Designing a minibinder for a Streptomyces TIGR02391 family protein

The target was a TIGR02391 family protein from Streptomyces.

Target sequence: MIDEAETAKEGAVPRFAPAQMHPVVWTAAAAHWTTHQYRVAVREASEALTVHWKTKLGRHDVDDTPFWQQTLSSGAPEPGKPKLAWPGDPVAKTIRSMRGGLEPLGKALSYLATGLNLTVRNVTTHTRDELSEQEGMERLAAYSYFARLLDKCEVRRADESASVAGPPEATGHLPVR

Starting binder sequence: SEFAEIPSLTPEELEKLLDKMEKSDDPLIVGQAMIIDFVLDNDDEPFDFDEEDTEELKALLSWAIRRYKKKQ

Predicted starting complex, target first:
Amino acid sequence: MIDEAETAKEGAVPRFAPAQMHPVVWTAAAAHWTTHQYRVAVREASEALTVHWKTKLGRHDVDDTPFWQQTLSSGAPEPGKPKLAWPGDPVAKTIRSMRGGLEPLGKALSYLATGLNLTVRNVTTHTRDELSEQEGMERLAAYSYFARLLDKCEVRRADESASVAGPPEATGHLPVR
Amino acid sequence: SEFAEIPSLTPEELEKLLDKMEKSDDPLIVGQAMIIDFVLDNDDEPFDFDEEDTEELKALLSWAIRRYKKKQ
Repeated sequence: MIDEAETAKEGAVPRFAPAQMHPVVWTAAAAHWTTHQYRVAVREASEALTVHWKTKLGRHDVDDTPFWQQTLSSGAPEPGKPKLAWPGDPVAKTIRSMRGGLEPLGKALSYLATGLNLTVRNVTTHTRDELSEQEGMERLAAYSYFARLLDKCEVRRADESASVAGPPEATGHLPVR
Repeated sequence: SEFAEIPSLTPEELEKLLDKMEKSDDPLIVGQAMIIDFVLDNDDEPFDFDEEDTEELKALLSWAIRRYKKKQ
């Protein structure tokens, strides 16, 4: 928890080391980070976090960007397309948006996911130069905090029994034999 | 240290800075600012951040502010 005194304290130096990061992020990044491949470390952390959640939610049917857009969007989940939502009443939670209005918290998470994905894409398409250590740390830490926020979300799933008019199956495979 | 540049900010100054950051054309800056706004606005929530989460958030705030100022 951040309190006001700590955020306002002048001269406080954050004491944060890469090994303190979220384990999904750091496990993916560590070997590349320690060999100064900061661009690859960030890309591997991004992919690992996305695969982790696609696996947990059963969403290998969709590309990475639409996965995050769908999973973090507001509204009720559809069958087979669970969502992550902040605990409690997500409509009661709002934050200020770049468009000047109040937005649900899920929008902030979606913006963070979008920004992180663009950062990784920019690294792969713009230059041969490696990221500086500071630039790599900024991105990796953002992925780490994103991962921690995702861990605190609730998984919301549509009622699977909603497909009540299922076809009359050939039931000759019943174990009643 | 790279992290020694976090300025001492009053709550009003921080709020104004976060408002400007949320209008940035850099989605990473926008997302970070919105999350920081959320955490700071939700001190009444039943959300239990441990010490490691707090230090990570401080680092994110410091780096987001530095990134925003550099792009101005």

All structures and outcomes described here are a model's predictions, plausible but untested by experiment.

1. The first variant combined the binder edits P27W and L57M. Pro27, in helix 2, had rested against target Gly115, and Leu57, in helix 3, against target Tyr145. It ranked lower than the starting design and could not be placed reliably on the target. Tryptophan may have been too bulky so close to the target's backbone.

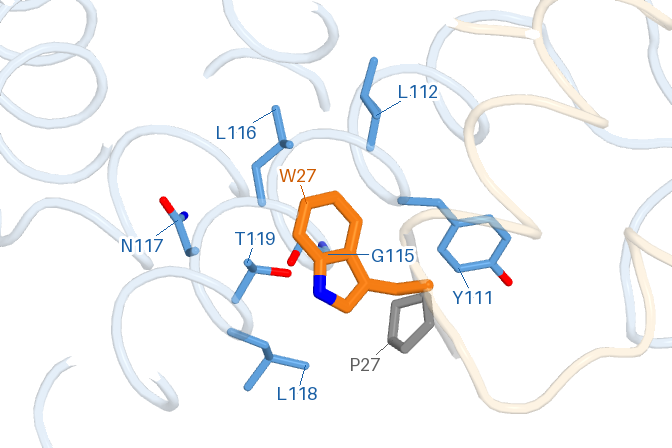
P27W overlaid on the earlier pose near target Tyr111 and Gly115, with the old side chain gray, the new one orange and target residues blue. Only one of the repeated predictions is pictured each time, with dashes for its possible hydrogen bonds; the text counts only contacts that most of the models share.

2. Next came F3I, E22D, L40I and R66E. Binder loop residue Phe3 had lain against target Val13 and Pro14. Glu22 had grazed target Arg96 to Met98, Arg66 had brushed target Gln134, and Leu40 had lacked a steady partner. The result ranked lower. Its placement was uncertain, and losing the aromatic ring was one possible cause.

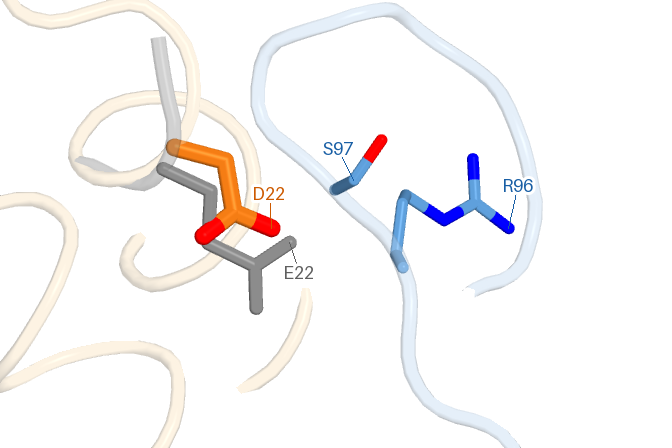
E22D overlaid near target Arg96 and Ser97.

3. P27Q and Q32R both altered helix 2, where Pro27 had met target Gly115 and Gln32 had just reached target Leu112. This pair ranked below the starting design, with no dependable binding geometry. A charge beside the target's leucine, or the loss of the compact proline, might have been responsible.

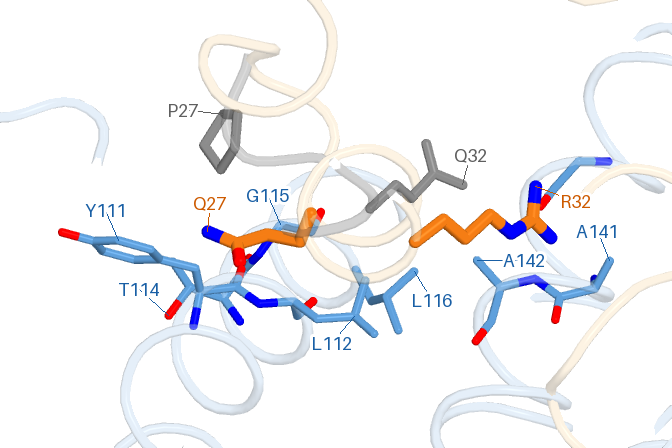
P27Q and Q32R overlaid near target Leu112 and Gly115.

4. E22F replaced the helix 1 glutamate at the fringe of target Arg96 to Met98, while V30P replaced the helix 2 valine against target Tyr111. The variant ranked lower, and its contacts were unresolved. Proline lacks a backbone amide hydrogen and may have distorted the helix at this position.

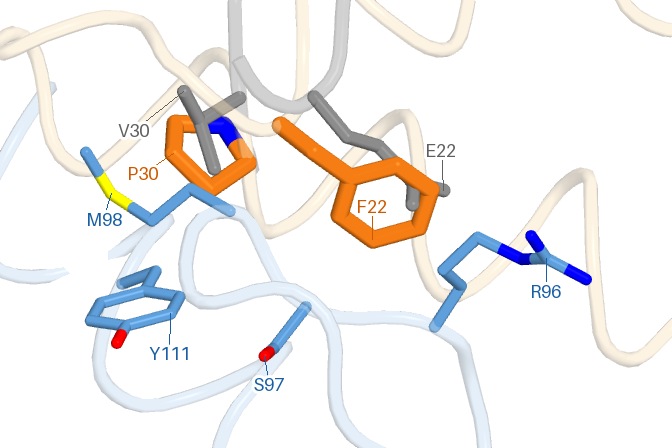
E22F and V30P overlaid near target Arg96 and Tyr111.

5. L14N and E22D, in helix 1, accompanied F38I, in helix 2. Of the old residues, only Phe38 had made substantial contact, with target Trp86, Lys93, Ile95 and Leu105. A lower ranking followed, without a clear docking position. The shorter, branched isoleucine may have filled the ring's space poorly.

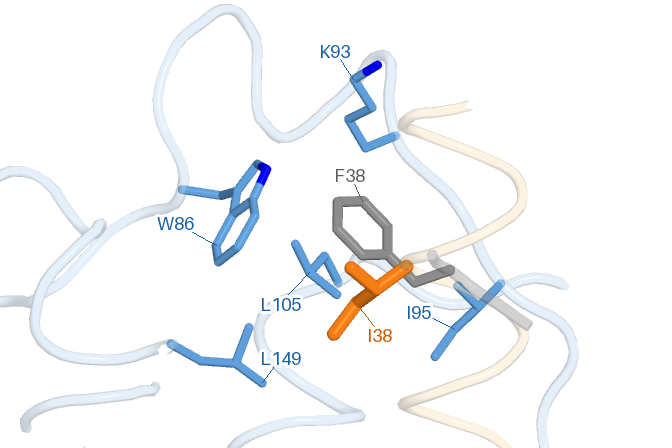
F38I overlaid near target Trp86, Ile95 and Leu105.

6. P27K was paired with E56N. Pro27 had touched target Gly115. Glu56, in helix 3, had lain against target Phe16, hydrogen-bonded to target Ser144 and the Tyr145 backbone, and formed a salt bridge with target Arg148. The variant ranked lower and had no reliable placement. Either the long, charged lysine or the altered polar network could have contributed.

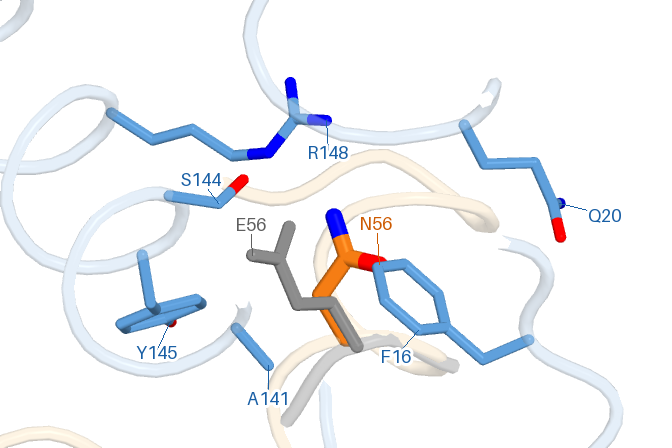
E56N overlaid near target Ser144, Tyr145 and Arg148.

7. Another variant carried D19Y, L28N and F47K. Binder Asp19 had had no regular partner, helix 2 residue Leu28 had contacted target Leu116, and loop residue Phe47 had met target Trp86 and Lys152. It ranked below the starting design, with an uncertain interface. Two nonpolar contact residues had become polar, and the new lysine may have been repelled by target Lys152.

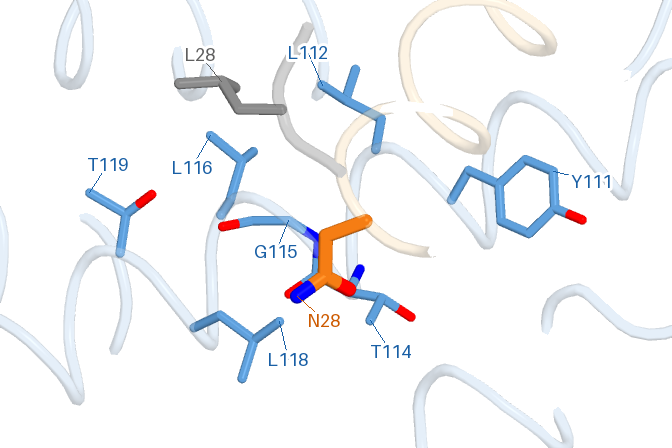
L28N overlaid near target Gly115 and Leu116.

8. I6F changed a binder loop residue with no lasting target contact, and E22L changed the glutamate skirting target Arg96 to Met98. Together they ranked lower, and no trustworthy arrangement emerged. The sparse original contacts did not explain this result.

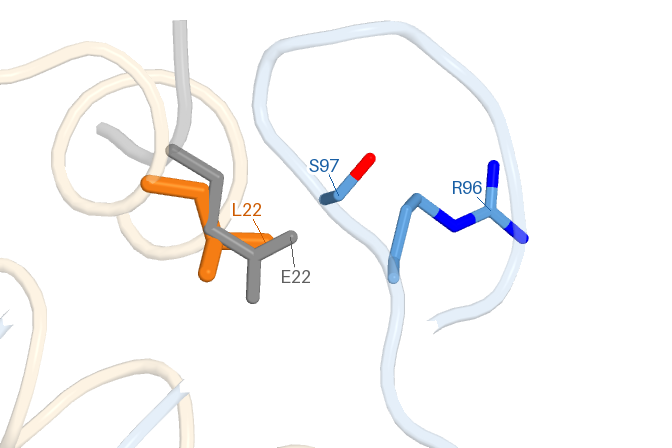
E22L overlaid near target Arg96 and Ser97.

9. F49W enlarged a loop residue that had touched target Lys152, while E56I removed the glutamate bonded to target Ser144, Tyr145 and Arg148. The ranking was essentially unchanged, so the starting design was retained. Trp49 reached target Tyr145, Leu149 and Lys152, Ile56 lay against target Ala141, Tyr145 and Arg148, and binder Trp63 lost contact with target Ala141. Added nonpolar packing may have offset the lost polar bonds.

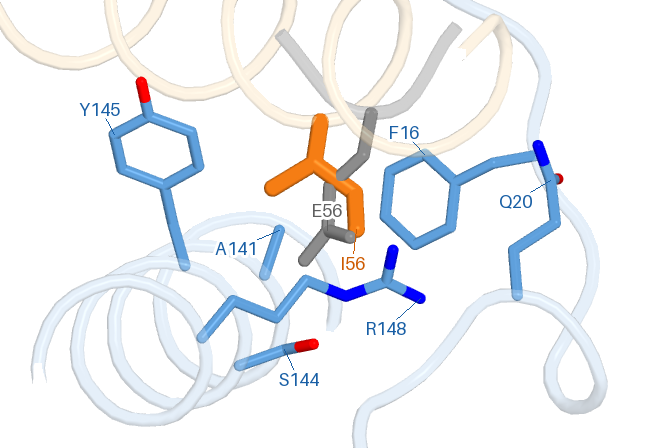
E56I beside target Ala141, Tyr145 and Arg148.

10. F3M, E22D, M34T and R67Y came together. Met34, in helix 2, had spanned target Ile95, Ala108 and Tyr111, and Phe3 had met target Val13 and Pro14. Binder Glu22 had been peripheral, and Arg67 had sat near the like-charged target Arg139. The combination ranked lower and could not be positioned with confidence. Shortening residue 34 may have outweighed any relief of repulsion.

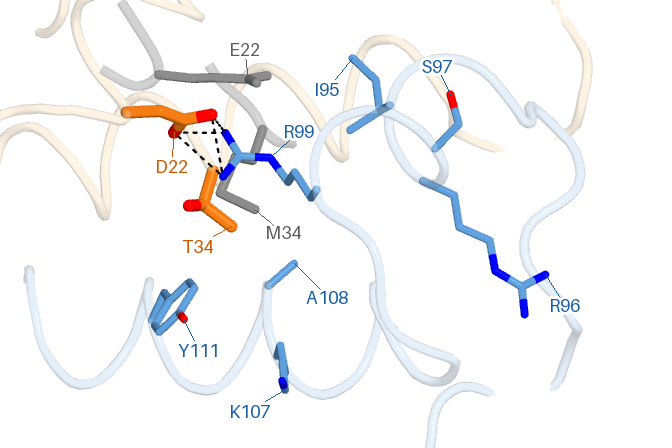
M34T and E22D with target Ile95, Arg96, Ala108 and Tyr111.

11. The next edits were I35V, F38M and E52D. In helix 2, Ile35 had contacted target Ala108, Tyr145 and Leu149, and Phe38 the patch around target Trp86. In helix 3, Glu52 had paired with target Arg148. This variant ranked lower, its binding mode unclear. Each side chain became smaller, which may have loosened the fit.

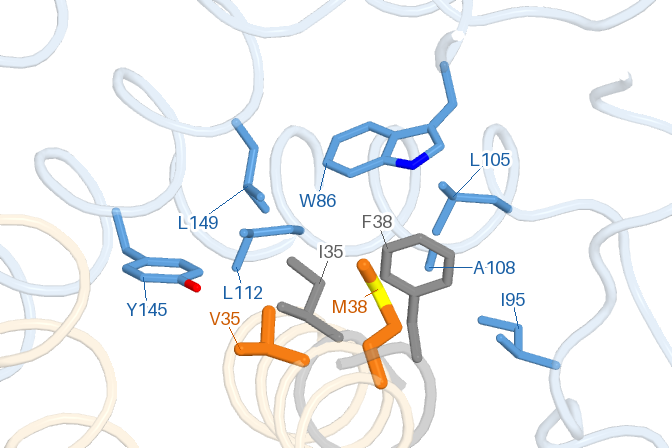
F38M and I35V overlaid near target Trp86, Ala108 and Leu149.

12. S1F altered the binder's first residue, which had no steady partner, and P27Y replaced the proline against target Gly115. The pair ranked lower and lacked a convincing placement. All four larger replacements for Pro27 had now fared alike, suggesting a need for its compact, rigid ring, although none had been tested alone.

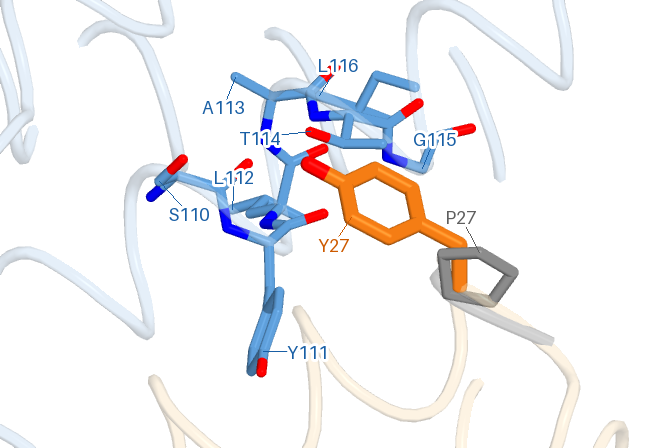
P27Y overlaid near target Tyr111 and Gly115.

13. I35L and N42Q, in helix 2, joined L57A and A59T, in helix 3. Ile35 had touched target Ala108, Tyr145 and Leu149, Leu57 target Tyr145, and Ala59 target Phe16, while Asn42 had made no consistent contact. The variant ranked far higher and became the best design so far.

The binder shifted on the target. Leu35 settled against target Ala108, Ala142 and Phe146, and Gln42 reached target Trp86 and hydrogen-bonded to target Lys93. Ala57 still met target Tyr145, while Thr59 had no steady partner. Elsewhere, binder Pro27 gained target Tyr111, Leu28 moved from target Leu116 to Arg139, Phe38 gained target Leu102, and both Met34 and Phe38 left target Ile95. Different branching at 35, less bulk at 57 and longer reach at 42 may have seated the helices better, but no single edit could be credited.

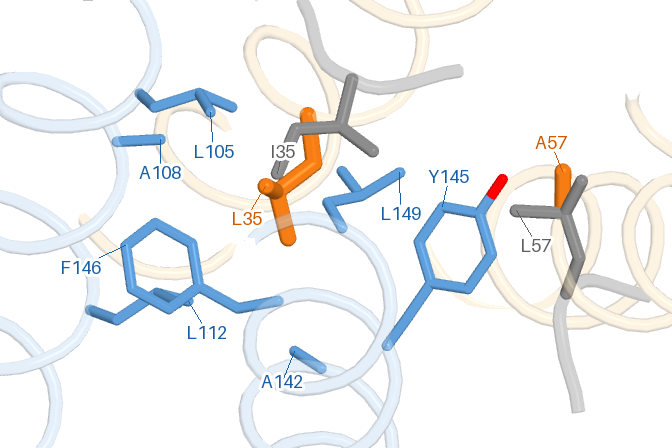
I35L and L57A with target Ala108, Ala142, Tyr145 and Phe146.

14. V39T and E56N were made on that new design. Val39, in helix 2, had contacted target Tyr145 and Leu149, while Glu56 had lain against target Tyr145 and paired with target Arg148. The variant ranked higher, and both edits were kept. Thr39 hydrogen-bonded to target Tyr145, and Asn56 met target Phe16. Binder Phe38 gained target Leu149, and binder Glu52 took up a salt bridge with target Arg148, perhaps compensating for the charge removed. E56N had ranked lower alongside P27K, so its effect probably depended on context or was outweighed by its companion edit.

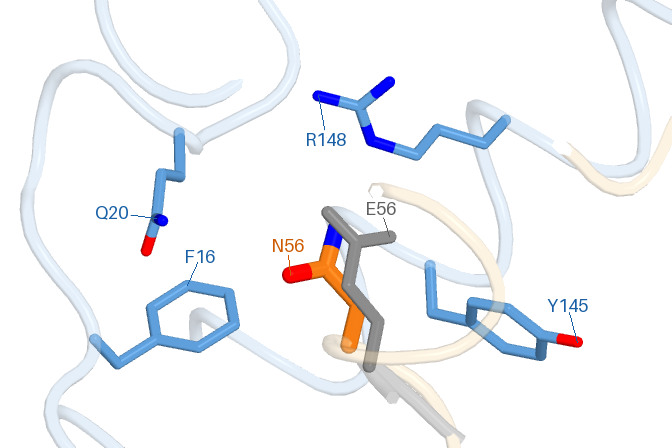
E56N beside target Phe16, Tyr145 and Arg148.

15. L28D, V30I, Q42W and F47V followed. Leu28 had rested on target Arg139 and Val30 on target Tyr111. Gln42 had by now hydrogen-bonded to target Trp86, and Phe47 had covered target Trp86 and Pro87. The variant ranked far lower than the best design so far, with no credible docking arrangement. Disturbing two partners of target Trp86 may have been costly, and any attraction between Asp28 and target Arg139 evidently did not compensate.

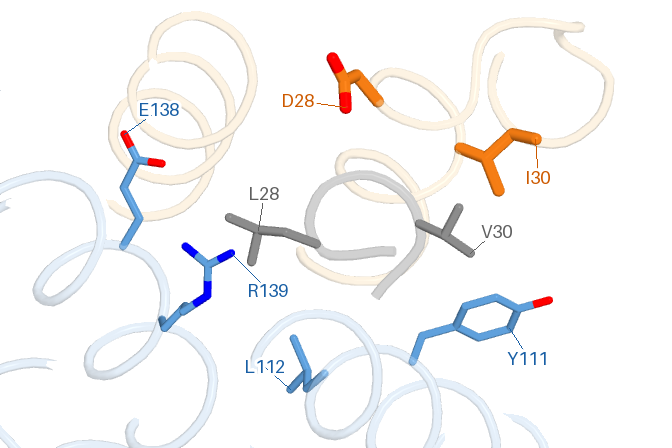
V30I and L28D overlaid near target Tyr111 and Arg139.

16. M34Y, P46G and S62A were applied to the design from variant 14. Met34 had lain against target Lys107, Ala108 and Tyr111, whereas loop residue Pro46 and helix 3 residue Ser62 had had no stable target contact. This set ranked higher and was carried forward. Tyr34 kept the same partners, Gly46 still had none, and Ala62 met target Pro14. A broader aromatic surface or the new methyl contact may have helped, though their effects were not separated.

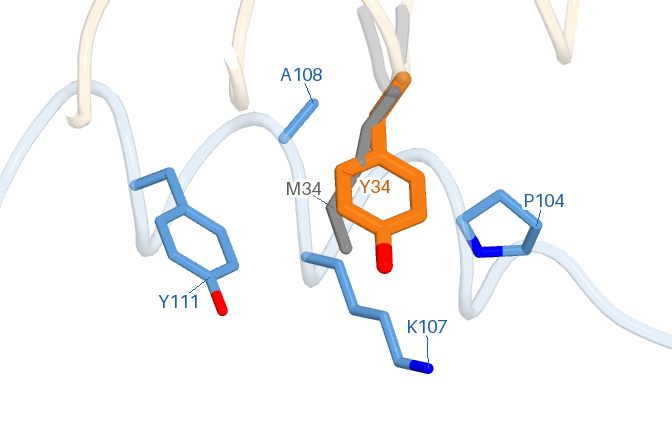
M34Y beside target Lys107, Ala108 and Tyr111.

Variant 16 was the best overall. It carried M34Y, I35L, V39T, N42Q, P46G, E56N, L57A, A59T and S62A, ranked far higher than the start, and had a confidently predicted interface.

Final binder sequence: SEFAEIPSLTPEELEKLLDKMEKSDDPLIVGQAYLIDFTLDQDDEGFDFDEEDTENAKTLLAWAIRRYKKKQ

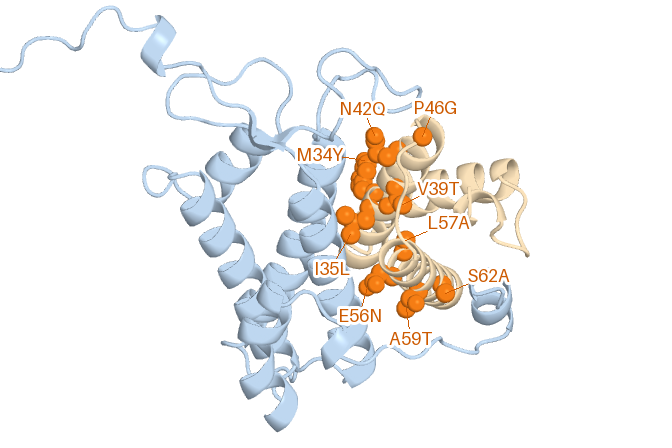
The final complex, with the target pale blue, the binder pale orange and side chains that differ from the start as orange spheres.

The predictions favored a largely nonpolar face on binder helix 2. Pro27, Val30 and Tyr34 gathered around target Tyr111, leucine at 35 fitted against target Ala108, Ala142 and Phe146, and an aromatic ring at 38 met target Trp86 and nearby leucines. Neutral polar side chains at 39 and 42 supplied hydrogen bonds to target Tyr145 and Trp86, respectively, and binder loop residues Phe47 and Phe49 also covered that tryptophan.

On helix 3, the favored design set Asn56, a small Ala57 and Leu60 against target Tyr145, with Ala62 and Trp63 at target Pro14. Acidic binder residues 50, 52 and 53 paired with target Arg148, and 53 also with target Lys152. Binder Asp37 paired with target Arg96, and binder Arg67 with target Glu138.

The predictions disfavored variants with larger residues at 27, polar ones at 28, proline at 30, threonine at 34, or no aromatic ring at 3, 38 or 47. Because every variant combined edits, these preferences remained inferences about individual positions.